# A nanobody against a Mesorhizobium metallophosphoesterase

Target sequence: MFFKPPVPATEYDVDTDCYSWDWGGLHLVQTHRFAGDTGHGAVSSLPWLKQDLATYAADGRPVILFQHYGWDTFSVERWDPAKRTYDDDGAGAPHWWSEADRQAMLAALKGYNVIAIFHGHQHEVPLIYKSDGLDLFKPKAAYMGGFALVRVTGDGMDVVLGEAAGDRGGVKFTSAFSKSLSL

Starting nanobody (VHH) sequence: QVQLQESGGGLVQAGGSLRLSCAVSGSGIIPLFEDWYRQAPGKQRELVASLIFNKATRYADSVKGRFTITRDNAKNTVYLQMNSLKPEDTAVYYCHATVVLLTPTLEEGEYWGQGTQVTVSS

Here is the predicted structure of the unmutated complex.
């Protein structure tokens, strides 16, 4: 799969500010905190996500998602060491997003060729991990100089996580991943 | 500036082994993706193996378990160890690399070797 110059084929939802675009045969989706978030008065984006994927990704093209929360321990559990308990955000939930929220999102993704989810939330430690059949990538936070380099071809996807190493122009690469793709 | 030179090709009997080398010349580079491709007569060029920042590997199904990609960082050289060779492995093998050039702008570069012939006789 060759990378092509992007033509903004943007699907934008004015109610949730979620959006998607096509780039080089990939479908890319930004869901902010996560799809289906109703916290702090947000409108759920799950109906939008389901329609977006059905419209743009039903042909089996690779999909990459970007969101803030992940499936790592920090995202699924909010431990407060001062209280010796999980942190409650005032909604009665001891976690950043609930098991029900995570299951609803997994259901919306089922049947689509989701090759990667890039997420943030925990700032300091880059992670490459797998959960529920998904390949997940959490670079070090961008304000700390973190980034990912991704190559997608007809043969596979390759990922390197790195960070800027100061003003001498240095870069440091810490983690790598590779998998074959069926296209 | 950056150049890739393959060596180690030749004629070998089926069931035998060969090791291909790809010497990467040039200073001030960080290799990100290092690949071996091959092209048999009348066929399209196909990926054989990839080495991702000397940490992760990926292989074509047709060579899994028989071929191994490795790197000697001191020599800046990538190897393809080919074992249990079959006549179907006969092809020109090409080294390919994507690197970061350690310049003030941190440019990326993509480079190909000229190829080395591997012939596996029955």
């Amino acid at each position: 799969m060759f990378f092509k110059p992007p033509v903004p084929a943007t699907e934008y939802d004015v109610d949730t500010d979620c959006y998607s675009w096509d780039w080089g045969g990939l479908h890319l989706v930004q869901t902010h905190r996560f799809a289906g978030d109703t916290g702090h008065g947000a409108v759920s984006s799950l109906p939008w996500l389901k329609q977006d994927l059905a419209t743009y990704a039903a042909d089996g093209r690779p999909v990459i998602l970007f969101q803030h929360y992940g499936w790592d321990t920090f995202s699924v559990e909010r431990w407060d060491p001062a209280k010796r308990t999980y942190d409650d955000d005032g909604a009665g939930a001891p976690h950043w997003w609930s098991e029900a929220d995570r299951q609803a999102m997994l259901a919306a993704l089922k049947g689509y060729n989701v090759i990667a989810i890039f997420h943030g939330h925990q700032h300091e430690v880059p992670l490459i991990y797998k959960s529920d059949g998904l390949d997940l990538f959490k670079p070090k936070a961008a304000y700390m100089g973190g980034f990912a380099l991704v190559r997608v071809t007809g043969d596979g996807m390759d990922v390197v996580l790195g960070e800027a190493a100061g003003d001498r122009g240095g870069v440091k690469f810490t983690s790598a991943f590779s998998k074959s793709l069926s296209l | 500036q950056v150049q890739l030179q393959e060596s180690g090709g030749g004629l070998v009997q089926a069931g035998g082994s060969l090791r291909l080398s790809c010497a990467v010349s040039g200073s001030g580079i960080i290799p990100l993706f290092e690949d071996w491709y091959r092209q048999a007569p009348g066929k399209q060029r196909e990926l054989v193996a990839s080495l991702i920042f000397n940490k992760a590997t990926r292989y074509a199904d047709s060579v899994k378990g028989r071929f191994t990609i490795t790197r000697d960082n001191a020599k800046n050289t990538v190897y393809l160890q080919m074992n249990s060779l079959k006549p179907e492995d006969t092809a020109v093998y090409y080294c390919h690399a994507t690197v970061v050039l350690l310049t003030p702008t941190l440019e990326e570069g993509e480079y190909w070797g000229q190829g080395t012939q591997v012939t596996v006789s029955s």

## The site

The site lies mostly on target strands between Phe147 and Ser180. Numbering is sequential along each chain, rather than by an antibody scheme.

In the starting binder, Ile30, Leu32 and Phe53 gather around target Phe173. Binder Phe33 rests against target Arg151 and Asp158, which form salt bridges with binder Asp35 and Arg58, respectively. CDR2 also runs alongside the target strand from Thr174 to Ser180.

All structures and effects on binding described here are computed, not measured. Each design is made from and compared with the baseline, the best design so far.

## CDR1 and CDR2 at the charged patch

Phe33Tyr/Asp35Tyr/Tyr59Phe is predicted to diminish binding sharply. In the baseline, binder Phe33 and Asp35 both meet target Arg151, while binder Tyr59 only grazes target Ser180. The variant cannot be placed reliably, so its contacts are unknown. Tyrosine cannot replace aspartate in a salt bridge, which is one plausible cause.

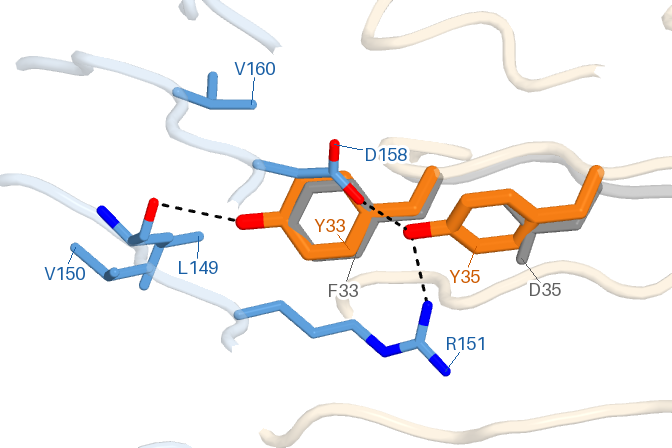
Phe33Tyr/Asp35Tyr near target Arg151, Asp158 and Val160, with old side chains gray, new ones orange and target residues blue. The close-ups each come from a single predicted structure, whose polar contacts are dashed; a bond that most other predictions lack is treated as absent in the text.

With Ile52Phe/Thr57Tyr/Arg58His, predicted affinity is lower. The binder sits differently, and its residue 52 leaves target Asp158, Ala176 and Ser178 for Leu149 and Phe173. Neither Tyr57 nor His58 holds a steady contact with the target. Histidine is shorter than arginine and mostly neutral, and losing binder Arg58's salt bridge and hydrogen bonds probably contributes.

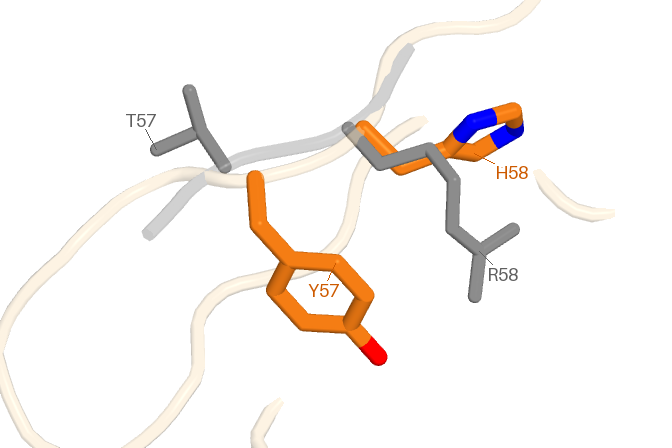
Arg58His/Thr57Tyr, with the old binder laid onto the new pose and no target residue near enough to draw.

Phe33Ala/Phe53Tyr/Arg58Lys is predicted to be severely damaging. No dependable binding arrangement emerges. Alanine removes the ring beside target Arg151, and tyrosine adds a hydroxyl near target Phe173. Lysine keeps the charge but may not reproduce arginine's hydrogen bonds to target Ser178 and the Asp155 backbone.

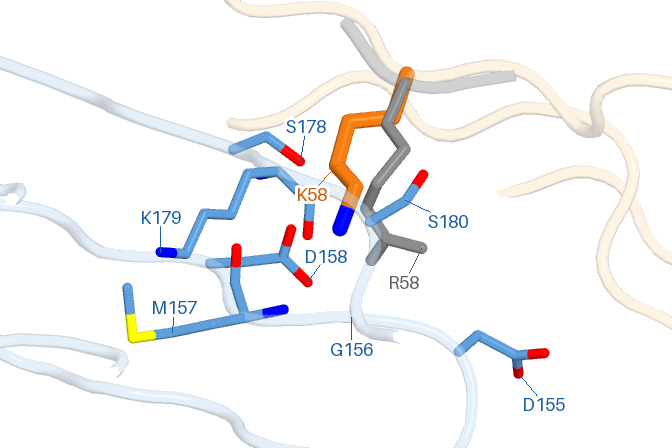
Arg58Lys laid onto the earlier design's pose, near target Asp155, Asp158 and Ser178.

## CDR3 and the strand beside CDR2

Thr103Ser is predicted to be tolerated, with essentially no change. Neither small hydroxyl side chain engages the target consistently, so the lost methyl group seems to matter little here. The starting design remains the baseline.

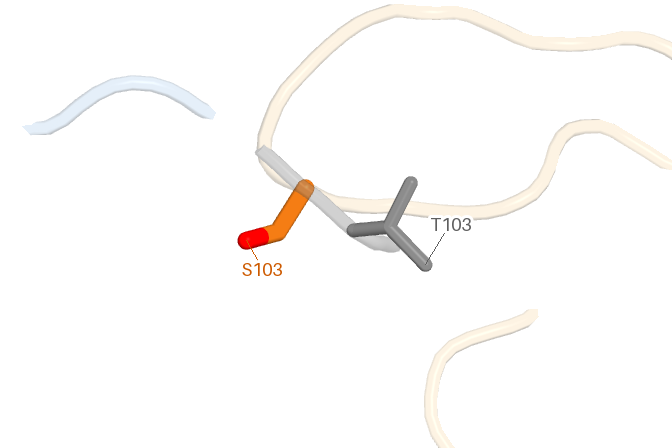
Thr103Ser, with no target residue near enough to draw.

Lys55Arg/Pro104Leu/Glu108Leu is predicted to boost binding and becomes the baseline. Binder Lys55 lies against target Thr174 and Ala176, whereas Arg55 stays on Thr174 and hydrogen-bonds to its backbone. Binder Pro104 has no lasting contact and Glu108 only brushes target Leu149; neither new leucine settles on the target. The hydrogen bond may help, but so may a change in CDR3 shape or charge.

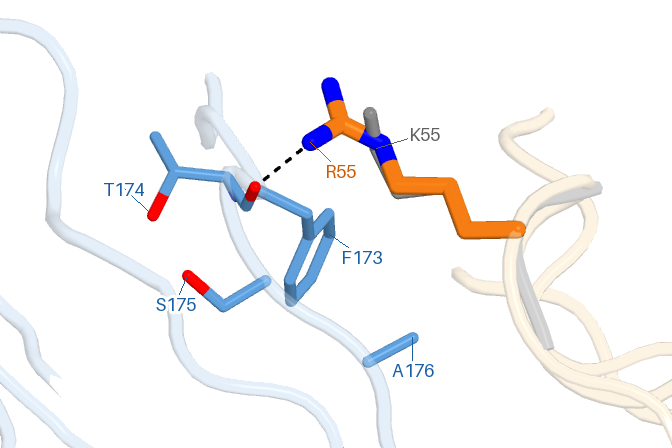
Lys55Arg beside target Phe173, Thr174, Ser175 and Ala176.

The Leu32Met/Ile52Pro/Arg55Ser design is expected to be a much weaker binder. The model finds no convincing placement for it. In the baseline, these positions touch target Phe173, the surface around Asp158, and Thr174, respectively. Proline may distort CDR2, and serine may be too short to reach the target backbone.

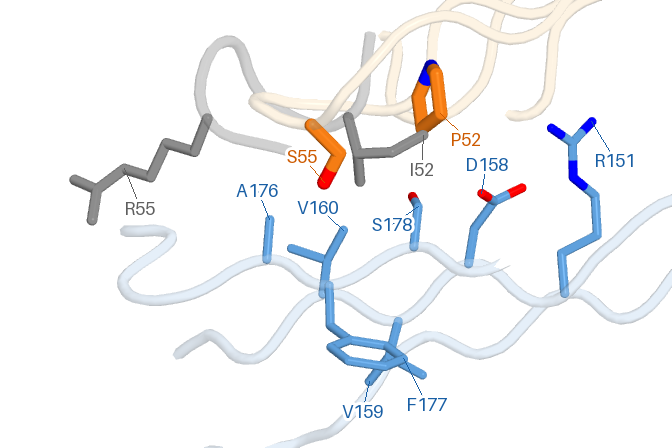
Ile52Pro/Arg55Ser near target Asp158, Val160, Ala176 and Ser178.

## Around target Phe173 and Thr174

Predicted affinity is far lower for Leu32Phe/Ala56Asn/Thr57Asn. Binder Phe32 keeps target Phe173 and also reaches Phe147 and Leu149. However, binder Asn56 only skims target Ala176 and Phe177, where alanine sits snugly, and position 57 loses its light touch on target Ser178.

Elsewhere, new contacts include a salt bridge from binder Arg58 to target Asp155, while losses include binder Arg55's hydrogen bond. The gains apparently cannot make up for a looser fit of CDR2 along the strand.

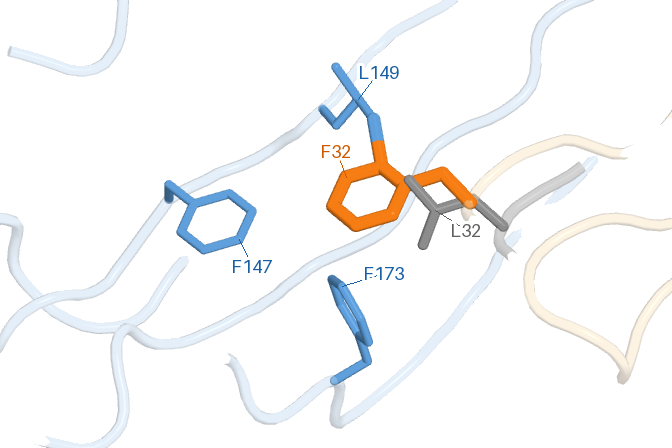
Leu32Phe with target Phe147, Leu149 and Phe173.

Arg55Glu leaves predicted affinity about level, and the baseline keeps arginine. The binder residue's packing and hydrogen bond to the target backbone both move from Thr174 to Ala176. Since reversing the charge has so little effect, contact with the strand may matter more here than charge.

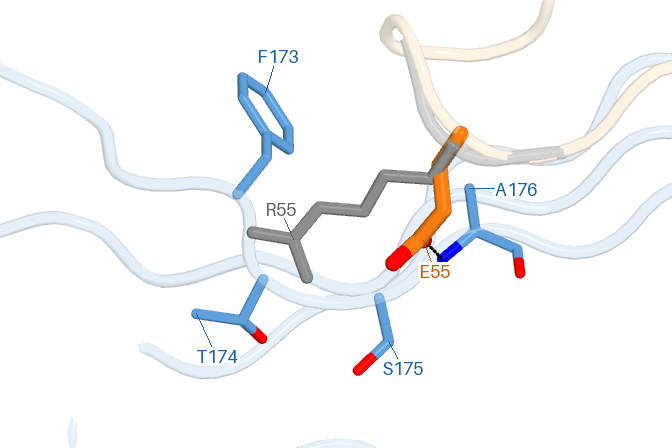
Arg55Glu beside the target stretch from Phe173 to Ala176.

Ile30Leu/Phe33Ile/Thr57Tyr is predicted to diminish binding greatly. In the baseline, binder Ile30 meets target Phe173, binder Phe33 covers target Arg151, Asp158 and Val160, and binder Thr57 just reaches target Ser178. The variant's placement is too uncertain to assign contacts, though branched isoleucine may be a poor substitute for a flat ring.

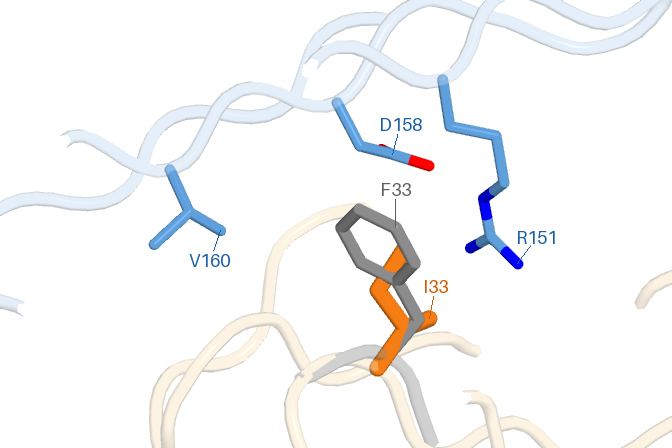
Phe33Ile laid onto the earlier design's pose, with target Arg151, Asp158 and Val160.

## CDR3 and its target neighbours

Thr103Ser, now made on the baseline carrying Lys55Arg/Pro104Leu/Glu108Leu, is predicted to be advantageous and is carried forward. Where threonine has no stable contact, serine lightly touches target Gly170 and Val171. Binder Arg58 also loses contact with target Ser180. These small shifts do not clearly explain the gain. The same mutation is neutral in the starting design, so its effect may depend on context, perhaps the adjacent binder Leu104.

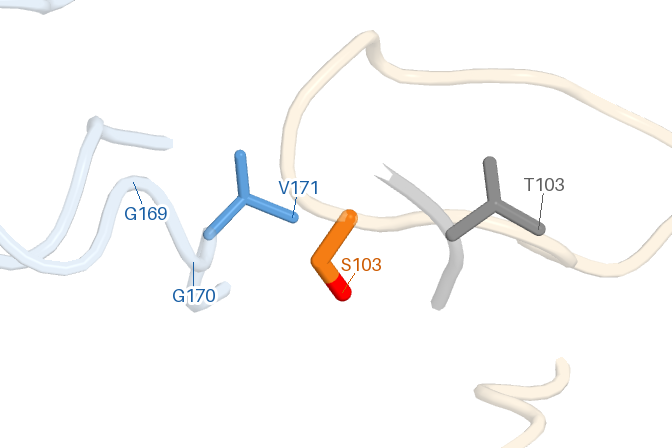
Thr103Ser near target Gly169, Gly170 and Val171, with the old binder laid onto the new pose.

The Thr98Ile design is expected to bind about as well as the baseline and is not kept. Threonine stays clear of the target, and isoleucine only grazes target Arg151, probably burying too little surface to matter. Binder Arg58 shifts its packing from target Ser178 to Ser180 and gains a hydrogen bond to the target Lys179 backbone.

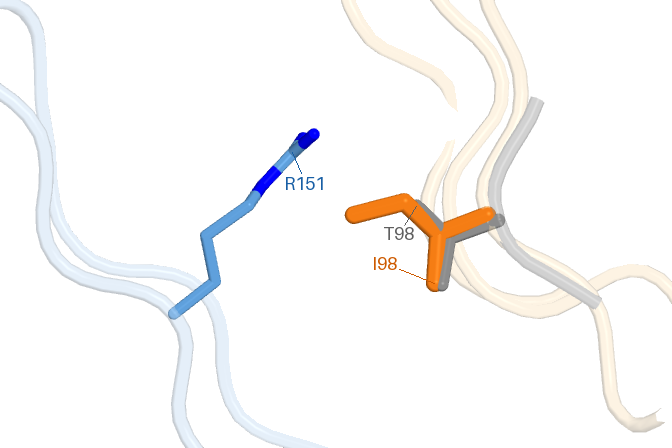
Thr98Ile beside target Arg151.

## The charged patch and its hydrophobic flank

Arg58Gly/Tyr59Asn/Leu106Ser is predicted to be highly damaging. It yields no trustworthy model of the complex. Glycine removes the side chain that pairs with target Asp158, and serine replaces a leucine lying against target Phe147 and Val171. Either loss could matter, while binder Tyr59 has only a marginal contact with target Ser180 to lose.

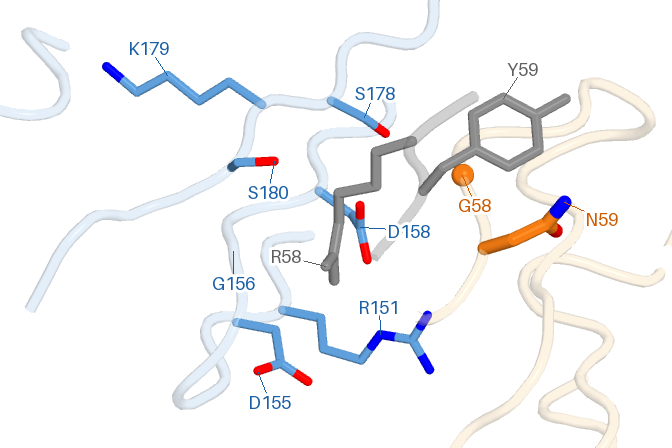
Arg58Gly/Tyr59Asn near target Asp155, Asp158, Ser178 and Ser180.

For Ile30Trp/Leu104Tyr/Leu106Arg, predicted affinity is much lower. Binder residue 30 still meets target Phe173. Binder Leu104 rests on target Gly169 in this baseline, a contact that tyrosine loses. Binder Arg106 keeps target Val171 but gives up Phe147, suggesting that a charged side chain suits this nonpolar surface poorly.

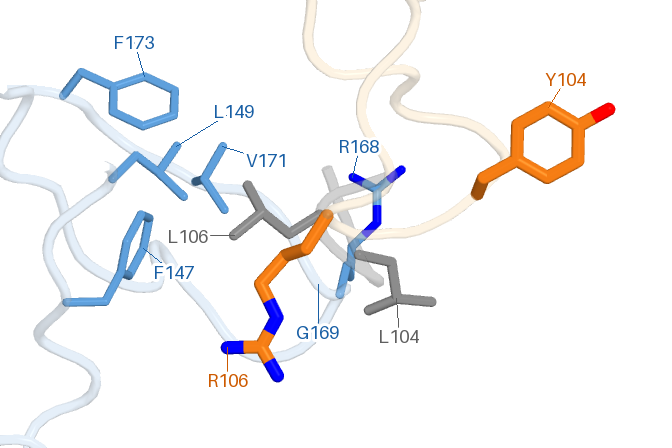
Leu106Arg/Leu104Tyr near target Phe147, Gly169 and Val171.

Phe33Asp/Ser50Ile/Phe53Met is expected to give a far weaker binder. Its position on the target is unresolved. The mutations remove the binder rings that meet target Val160 and enlarge binder Ser50, which just brushes target Arg151. Although an aspartate at binder position 33 could in principle pair with that arginine, target Asp158 may repel it.

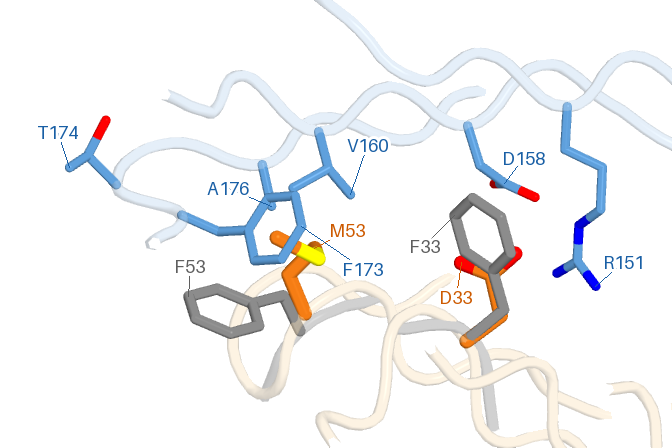
Phe53Met/Phe33Asp laid onto the earlier design's pose, near target Arg151, Asp158, Val160 and Phe173.

## Binder Phe33 and the CDR2 edge

Phe33Met/Arg55Lys/Ala56Thr is predicted to diminish binding substantially. Binder Met33 retains target Arg151 and Asp158 but misses Val160. Binder Lys55 leans on target Ala176 without the hydrogen bond to Thr174, and binder residue 56 shifts from target Ala176 and Phe177 to Phe177 and Ser178. Several modest changes in fit may add up.

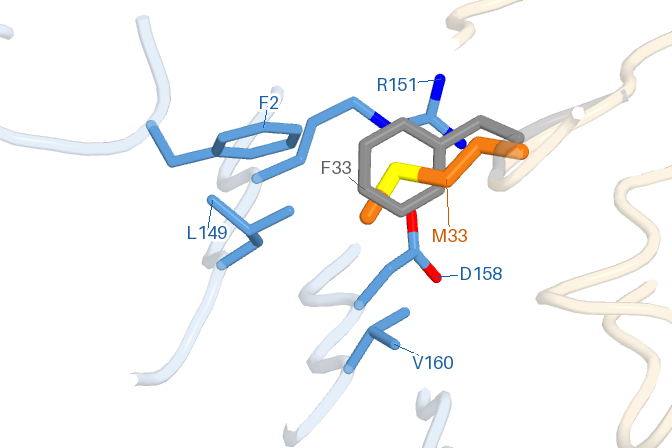
Phe33Met with target Leu149, Arg151, Asp158 and Val160.

Predicted affinity is far lower with Phe33Trp/Ala56Val/Arg58Leu. No reliable complex is available to show new contacts. Leucine cannot supply arginine's salt bridge to target Asp158 or its side-chain hydrogen bonds. Tryptophan and valine may also crowd the spaces beside target Arg151 and Ala176.

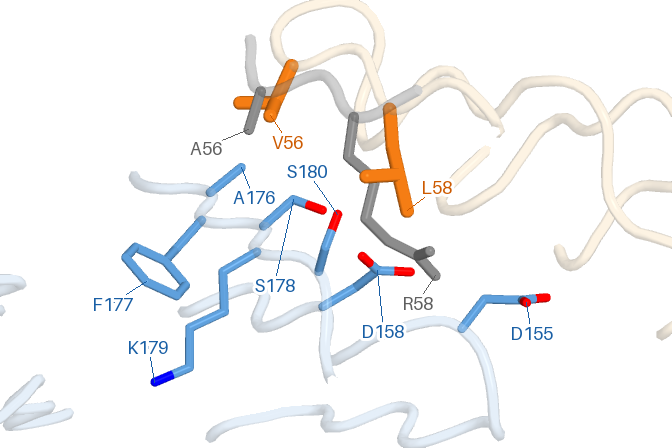
Arg58Leu/Ala56Val near target Asp158, Ala176, Phe177 and Ser178.

## The whole interface

The best design carries Lys55Arg/Thr103Ser/Pro104Leu/Glu108Leu. Its predicted affinity is much higher than the starting nanobody's, and its interface is modelled with moderate confidence.

Final sequence: QVQLQESGGGLVQAGGSLRLSCAVSGSGIIPLFEDWYRQAPGKQRELVASLIFNRATRYADSVKGRFTITRDNAKNTVYLQMNSLKPEDTAVYYCHATVVLLSLTLELGEYWGQGTQVTVSS

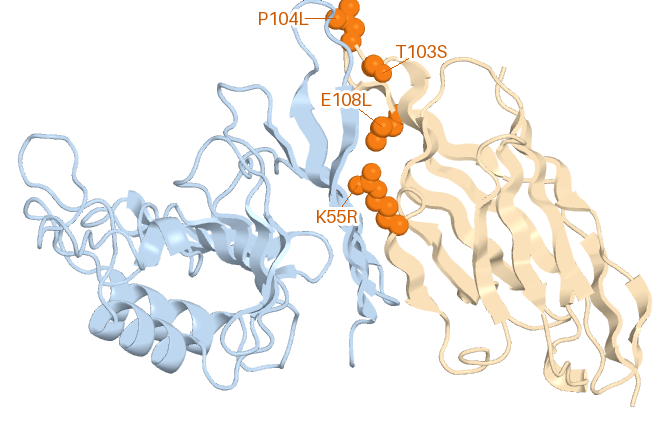
The final complex, with the target pale blue, the binder pale orange and side chains that differ from the start as orange spheres.

The predictions favor preserving the binder's CDR1 and CDR2 core. At the charged patch, this means an acid at binder position 35 for target Arg151, arginine at binder position 58 for target Asp158, and binder Phe33 across both and onto target Val160. Around target Phe173, they favor the binder's nonpolar Ile30, Leu32, Phe53 and Val100.

Along the target strand, the preferred binder residues are Ile52, a small Ala56, and a residue at 55 that hydrogen-bonds to the backbone, with either charge tolerated. In CDR3, the predictions favor Ser103 beside Leu104, and a hydrophobic Leu106 against target Phe147 and Val171.

The changes to avoid in the binder are replacing Phe33 or Arg58, enlarging Ala56, and making position 106 polar or charged. Every design with such a change is predicted to bind more weakly, although each carries other mutations too, so the individual costs remain inferred.